The target is the large ribosomal subunit protein bL25 from Desulfobulbales, and the binder is a 65-residue minibinder.

Target sequence: MITKEIATSIREVFGKGPVRRLRGEGKTPGVVYSGGDEAIALEFETKTLFQELLDIQGRNAVITLKIDDGSEKNVLVKEIQTDPLKDTLFHADFLEIDLQKSVQFKVPLVYVGKAKGEDFGGITQIDKTSLVVEGKPLDIPDDCVINVTDLGIGDKITAADVSLPDGVSLISNSEMVCVSVSAP
Starting binder sequence: HEPMSDERYLRESQRLQKRFHEVRAEYKKGPDSKRGRRLARELLDLMQAQIELDEEYIQWPRENQ

Here is the predicted structure of the unmutated complex.
Amino acid sequence: MITKEIATSIREVFGKGPVRRLRGEGKTPGVVYSGGDEAIALEFETKTLFQELLDIQGRNAVITLKIDDGSEKNVLVKEIQTDPLKDTLFHADFLEIDLQKSVQFKVPLVYVGKAKGEDFGGITQIDKTSLVVEGKPLDIPDDCVINVTDLGIGDKITAADVSLPDGVSLISNSEMVCVSVSAP
Amino acid sequence: HEPMSDERYLRESQRLQKRFHEVRAEYKKGPDSKRGRRLARELLDLMQAQIELDEEYIQWPRENQ
Repeated sequence: MITKEIATSIREVFGKGPVRRLRGEGKTPGVVYSGGDEAIALEFETKTLFQELLDIQGRNAVITLKIDDGSEKNVLVKEIQTDPLKDTLFHADFLEIDLQKSVQFKVPLVYVGKAKGEDFGGITQIDKTSLVVEGKPLDIPDDCVINVTDLGIGDKITAADVSLPDGVSLISNSEMVCVSVSAP
Repeated sequence: HEPMSDERYLRESQRLQKRFHEVRAEYKKGPDSKRGRRLARELLDLMQAQIELDEEYIQWPRENQ
């Protein structure tokens, strides 16, 4: 899990007109949900938020929202909305998380090496690009590396064969095939 | 619309990731242009589509995975 800090401000403008003006000033409205009934309205600098969102794409990330009242919230990105007419960010939703509570995450699989079986005409078939795991947010790895170098024709790597850090448990079916090398 | 499965998730996630990388490469050629702004919106839409796909996959019952 990577971490990012994003500065934000409490939003005190609401409604269609005032929020449209906010966007015209280069800001994006958002909310953070804390798992209760109350959401906190926020505003972000659009260019900054866009760049931070691009930087974390495809990775598990915890965002620390640095709110202008001096508070901090650890969040995940929940939803991104765009305006197709203006080609810009419209709204961003975040979910506050407890760093001490286990939750489920999708973790990317990164395949490295060239399978030995390919030297003999074998075909490497990737069946999974991610696994679902459970653990505390900061214990969740950014990715899981699978080295395929030792795979000959007829060999496979299952989800059970993937190494996970302490405190992280596999949720995906343990017998699920991640990668295999088949005969041509 | 197709029900969730390992095969659907693999296919759709790979399609989204491939498209994201293609769009990002074109976006970097002119990020401040009219075309660049349209590409930036497409990048955000692809990110949202991936978020939705991942949430559906995580919620898919384990006996079916």

Every structure and every change in binding described here comes from a computer model judging predicted complexes; nothing has been measured at the bench.

The first variant carries L43M + Y57Q, both on the binder's second helix. Predicted affinity is lower, so the starting design stays the reference. Y57 rests against the target's V132, while Q57 only grazes K106. At the other position, M43 settles on the target's L54, which L43 merely brushed. The likely cost is at 57, where a polar amide replaces an aromatic ring beside a greasy valine, though the two swaps were made together and the whole pose moves.

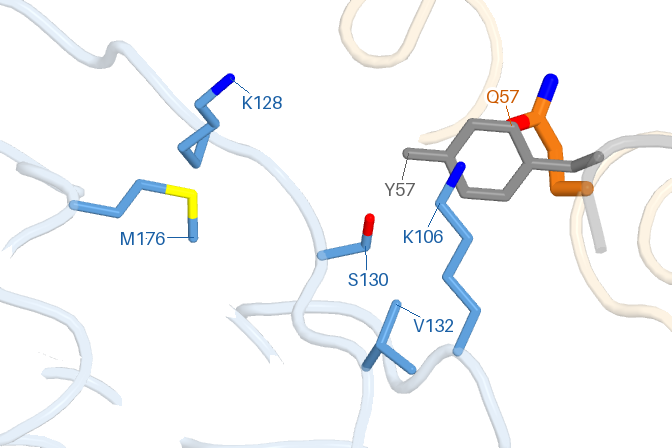
Y57Q in close-up, with the old side chain in gray, the new one in orange and the target's K106, K128, S130, V132 and M176 in blue. Each close-up shows one of several predicted models, with close polar atoms joined by dashes; the description keeps to bonds found in a majority of the models.

Next comes R41L + Q65Y, the first on helix 2 and the second in the loop at the binder's end. This pair is expected to hurt binding badly, and the reference is unchanged. R41 lies along the target's T82 and P84 and forms a salt bridge with D87. L41 still touches T82 and D87 and adds F50 and T88, but a leucine has no charge to offer an aspartate, which probably matters here. Y65 finds no steady partner on the target, where Q65 had only light contact with S172 and N173.

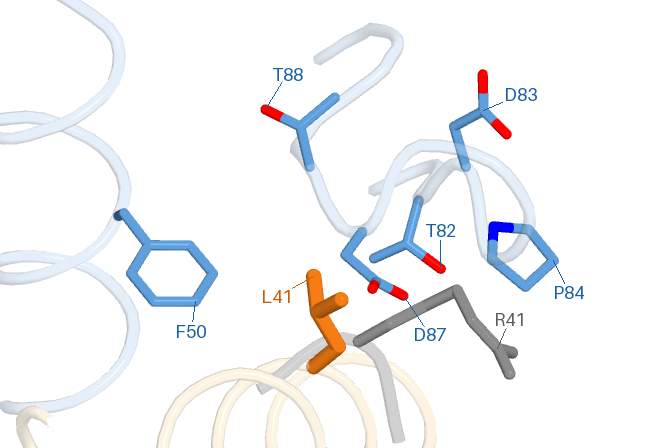
R41L in close-up, with the target's F50, T82, D83, P84, D87 and T88.

Y57F + R62E returns to helix 2. The model puts this variant far below the reference, which is kept. F57 leaves the target's V132 for K106 and P108, and E62 swaps R62's contact with I171 for one with L95. Elsewhere, the binder's R38 and R41 lose some of their hold around the target's D87 and T82. The contacts show a pose that has shifted, but they can't say which swap moved it.

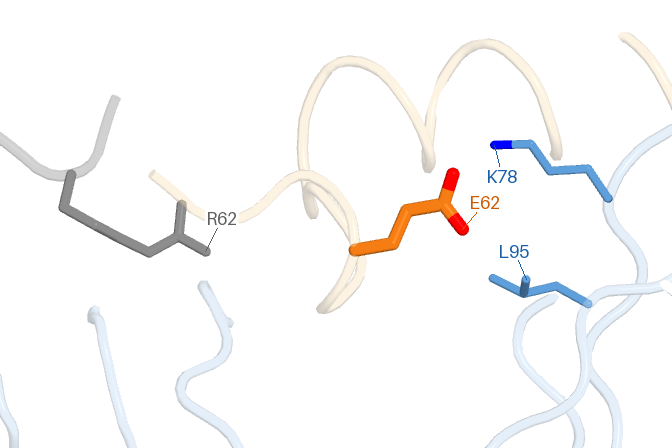
R62E in close-up, the old binder laid onto the new pose, with the target's K78 and L95.

E7T + E12K changes two helix 1 residues that have no steady contact with the target, before or after. Even so, predicted affinity drops sharply, and the reference stands. The pose shifts, and contacts far from either swap disappear, including R38 on the target's D87 and L44 on its I80. Nothing at the two positions themselves accounts for a loss this large.

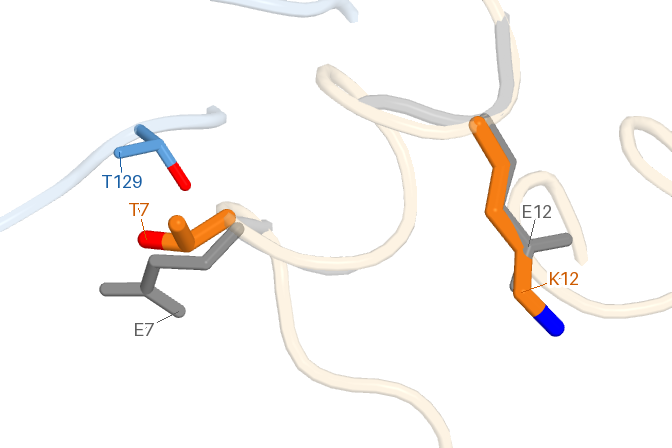
E7T and E12K in close-up, the old binder laid onto the new pose, with the target's T129.

In Q48N + I58F, both swaps fall on helix 2 residues that touch the target. The variant is predicted to bind much more weakly and is set aside. N48 keeps the hydrogen bond to the backbone of the target's I80 but, being shorter, loses its contact with E79. I58 spans Q104, F105, K106 and V132 on the target; F58 keeps only K106. The larger ring may simply not fit where isoleucine did, though the paired swap leaves that unproven.

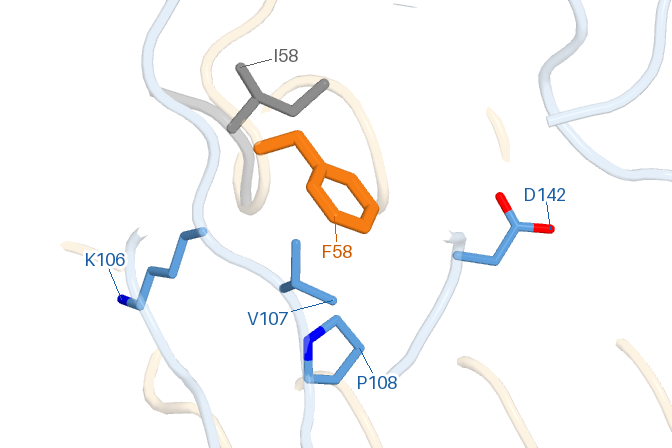
I58F in close-up, the old binder laid onto the new pose, with the target's K106, V107, P108 and D142.

K28L is a single swap near the end of helix 1, at a position with no steady target contact either way. It is expected to hurt, so the reference remains. R24 and Y27 both gain contact with the target's L54, but R38 loses D87, I58 loses Q104 and R62 loses I171. The swap is responsible, since it is the only one, yet the local contacts don't reveal how it has this effect.

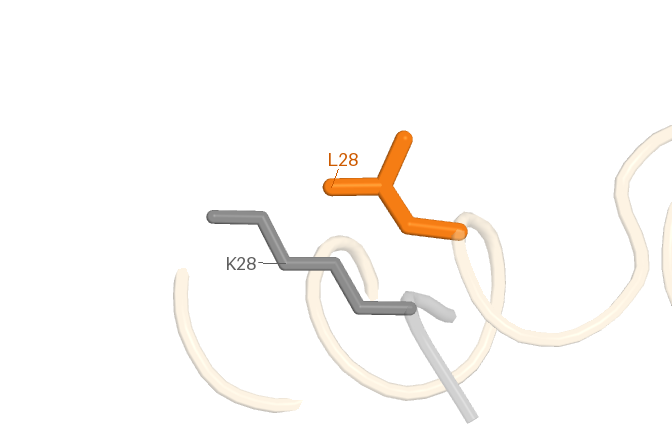
K28L in close-up, with no target residue near enough to be drawn.

R24L + A40G pairs a helix 1 swap with a helix 2 swap, both near the target's F50 and L54. Predicted affinity is higher, and this variant becomes the new reference. L24 is no better anchored than R24 was, with only a light touch on Q57, and G40 gives up most of A40's contact with F50. Nearby, though, Y27 now reaches the target's L54 and L44 reaches L53. Trimming a side chain at 40 may let the helices settle closer to this greasy patch, but the pair can't be separated.

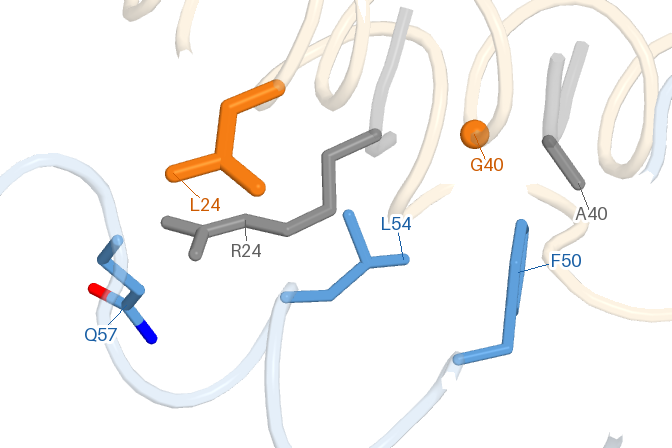
R24L and A40G in close-up, with the target's F50, L54 and Q57.

Y9Q + L44Y follows, one swap on each helix. The prediction is much worse, and the reference holds. L44 sits among the target's F50, L53, I80, T82 and L89, while Y9 lies on K106. With both changed, the model no longer settles on a trustworthy arrangement, so there are no new contacts to compare. A plausible reason is that tyrosine is too bulky and polar for the greasy pocket that L44 fills.

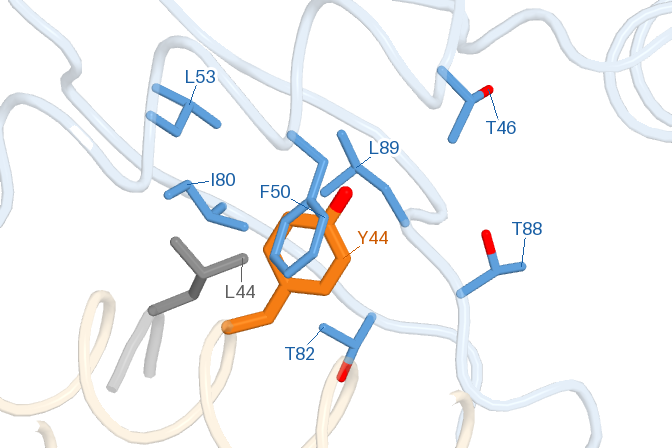
L44Y in close-up, with the target's T46, F50, L53, I80, T82, T88 and L89.

With L10Y + R62Q, predicted affinity hardly changes, and the reference is kept. L10 only grazes the target's K128, whereas Y10 lies against K128 and M176 and hydrogen-bonds to S172. Q14 also picks up hydrogen bonds to the backbone of D127 and T129. Against that, Y9 loses its place on K106, and Q62 has only a faint contact with L95. The gains and losses may roughly cancel.

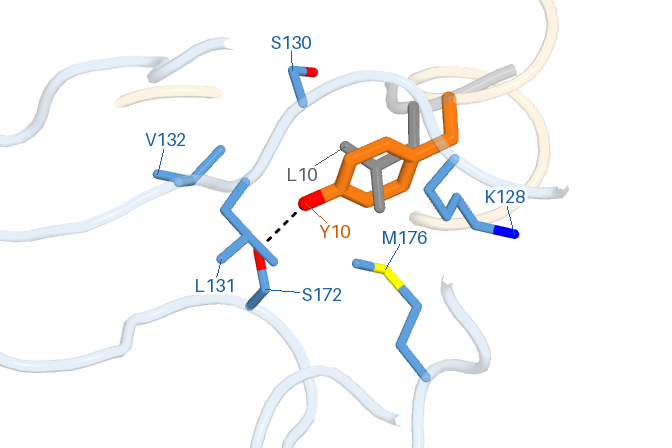
L10Y in close-up, with the target's K128, S130, L131, V132, S172 and M176.

L10K tries the same position alone. Predicted affinity rises, and K10 is carried forward in the new reference. Its side chain hydrogen-bonds to the backbone of the target's I126 and lies against T129. Y9 gains a hydrogen bond to K106, and Y57 now touches K106 and bonds to the backbone of S130. A long, charged side chain probably suits this polar loop better than leucine, which had little to hold there.

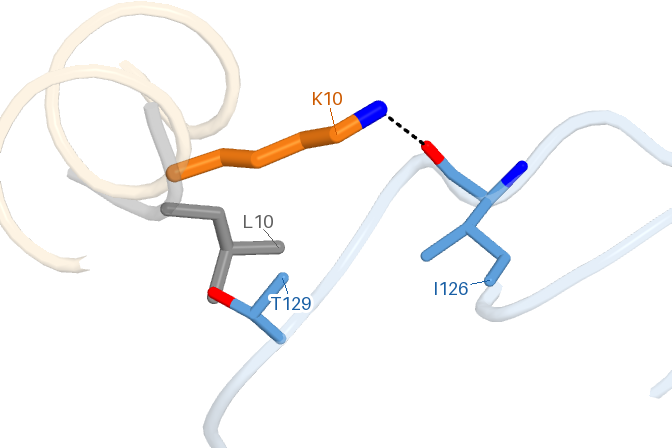
L10K in close-up, the old binder laid onto the new pose, with the target's I126 and T129.

Y9M + R62Y brings a large predicted loss, and the reference doesn't change. M9 has no steady contact, where Y9 touched the target's K106 and S130. Y62 trades I171 and S172 for L95. D6 also loses its salt bridge with K128, and K10 its bond to I126. With the pose moved this far, the contacts can't show whether one swap or both are to blame.

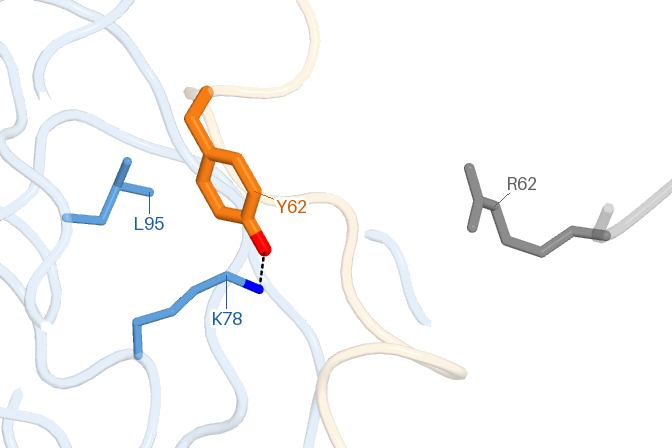
R62Y in close-up, the old binder laid onto the new pose, with the target's K78 and L95.

R8Y + K10L restores the original leucine at 10 and changes a neighbor that has no steady target contact in either form. The variant is predicted to be worse, leaving the reference in place. L10 still touches the target's T129 but can't make K10's hydrogen bond to I126, and D6 loses its salt bridge with K128. That fits the gain seen when lysine arrived, though R8Y may share the blame.

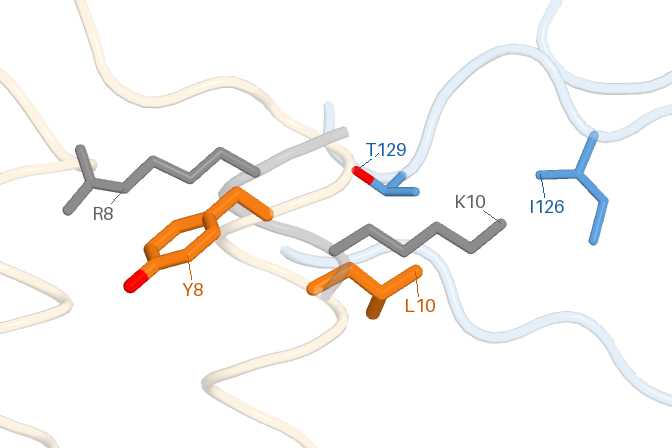
R8Y and K10L in close-up, with the target's I126 and T129.

Q14T + E55Q gives essentially no predicted change, and the reference stays. T14 loses Q14's light touch on the target's T129. Q55, now uncharged, only brushes K78, where E55 formed a salt bridge. I51 gains contact with V77 and Q65 a hydrogen bond to S172, which may make up the difference.

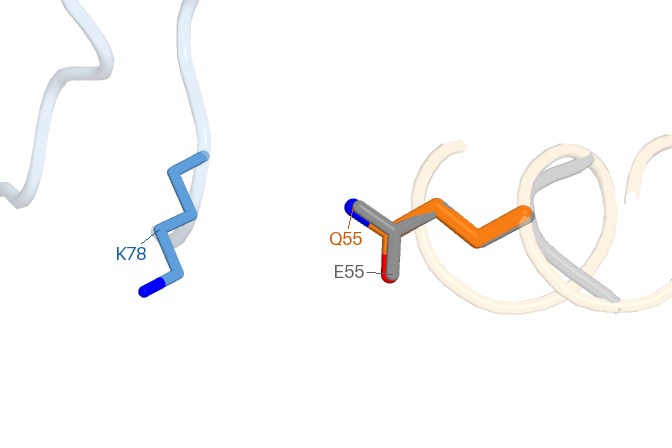
E55Q in close-up, with the target's K78.

E55A + Y57H is predicted to be far worse, and the reference survives. A55 loses the salt bridge with the target's K78 altogether. Y57 had been touching K106, S130 and V132 while hydrogen-bonding to K128 and to the backbone of S130; H57 merely grazes K106. The smaller, more polar ring probably can't replace tyrosine's broad contact, although E55A came along with it.

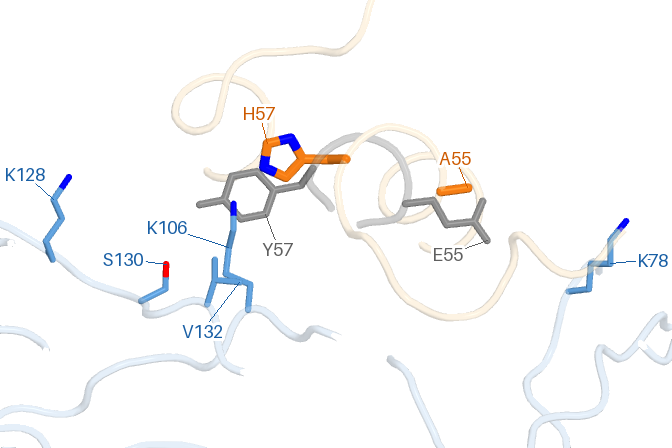
E55A and Y57H in close-up, with the target's K78, K106, K128, S130 and V132.

Y9M + P61A tries methionine at 9 again, now with a helix 2 swap. Predicted affinity improves, and the variant becomes the reference. M9 gives up the hydrogen bond to the target's K106 but stays against K106 and S130. A61 touches V132, which P61 did not, and I58 regains Q104, while R62 loses I171. The small, greasy alanine may suit V132, but the gain belongs to the pair.

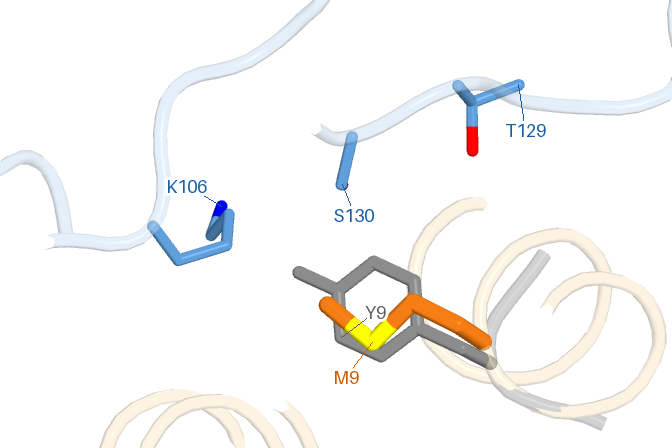
Y9M in close-up, with the target's K106, T129 and S130.

That last variant is the best design overall, with a predicted affinity far above the starting design's. It carries Y9M, L10K, R24L, A40G and P61A.

Final binder sequence: HEPMSDERMKRESQRLQKRFHEVLAEYKKGPDSKRGRRLGRELLDLMQAQIELDEEYIQWARENQ

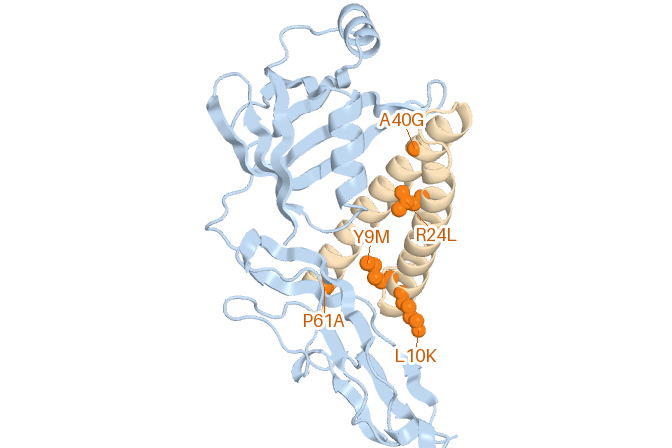
The whole final complex, with the target in pale blue, the binder in pale orange and the side chains that differ from the start as orange spheres.

For this target, the predictions favor a greasy core flanked by matched charges. L44 sits at the center, among the target's F50, L53, I80 and L89, and a compact aliphatic side chain looks right there; tyrosine was tried only alongside Y9Q. I58 plays a similar part near F105 and V132, and phenylalanine looks like a poor substitute. Position 57 seems to want tyrosine, since glutamine, phenylalanine and histidine all came with losses, though each had a partner swap.

Around that core, R41 answers the target's D87, while D6 and D54 answer K128 and K106. E55 pairs with K78, but glutamine there cost nothing overall when paired with Q14T. Lysine at 10 is the clearest single lesson, because it helped on its own by reaching the backbone of I126. Methionine at 9 seems workable only when it stays against K106 and S130.

The things to avoid are removing the charge that faces D87, putting bulk or polarity into the greasy pocket, and assuming that residues without target contact are free to change. K28L alone lowered the prediction, and E7T + E12K lowered it greatly.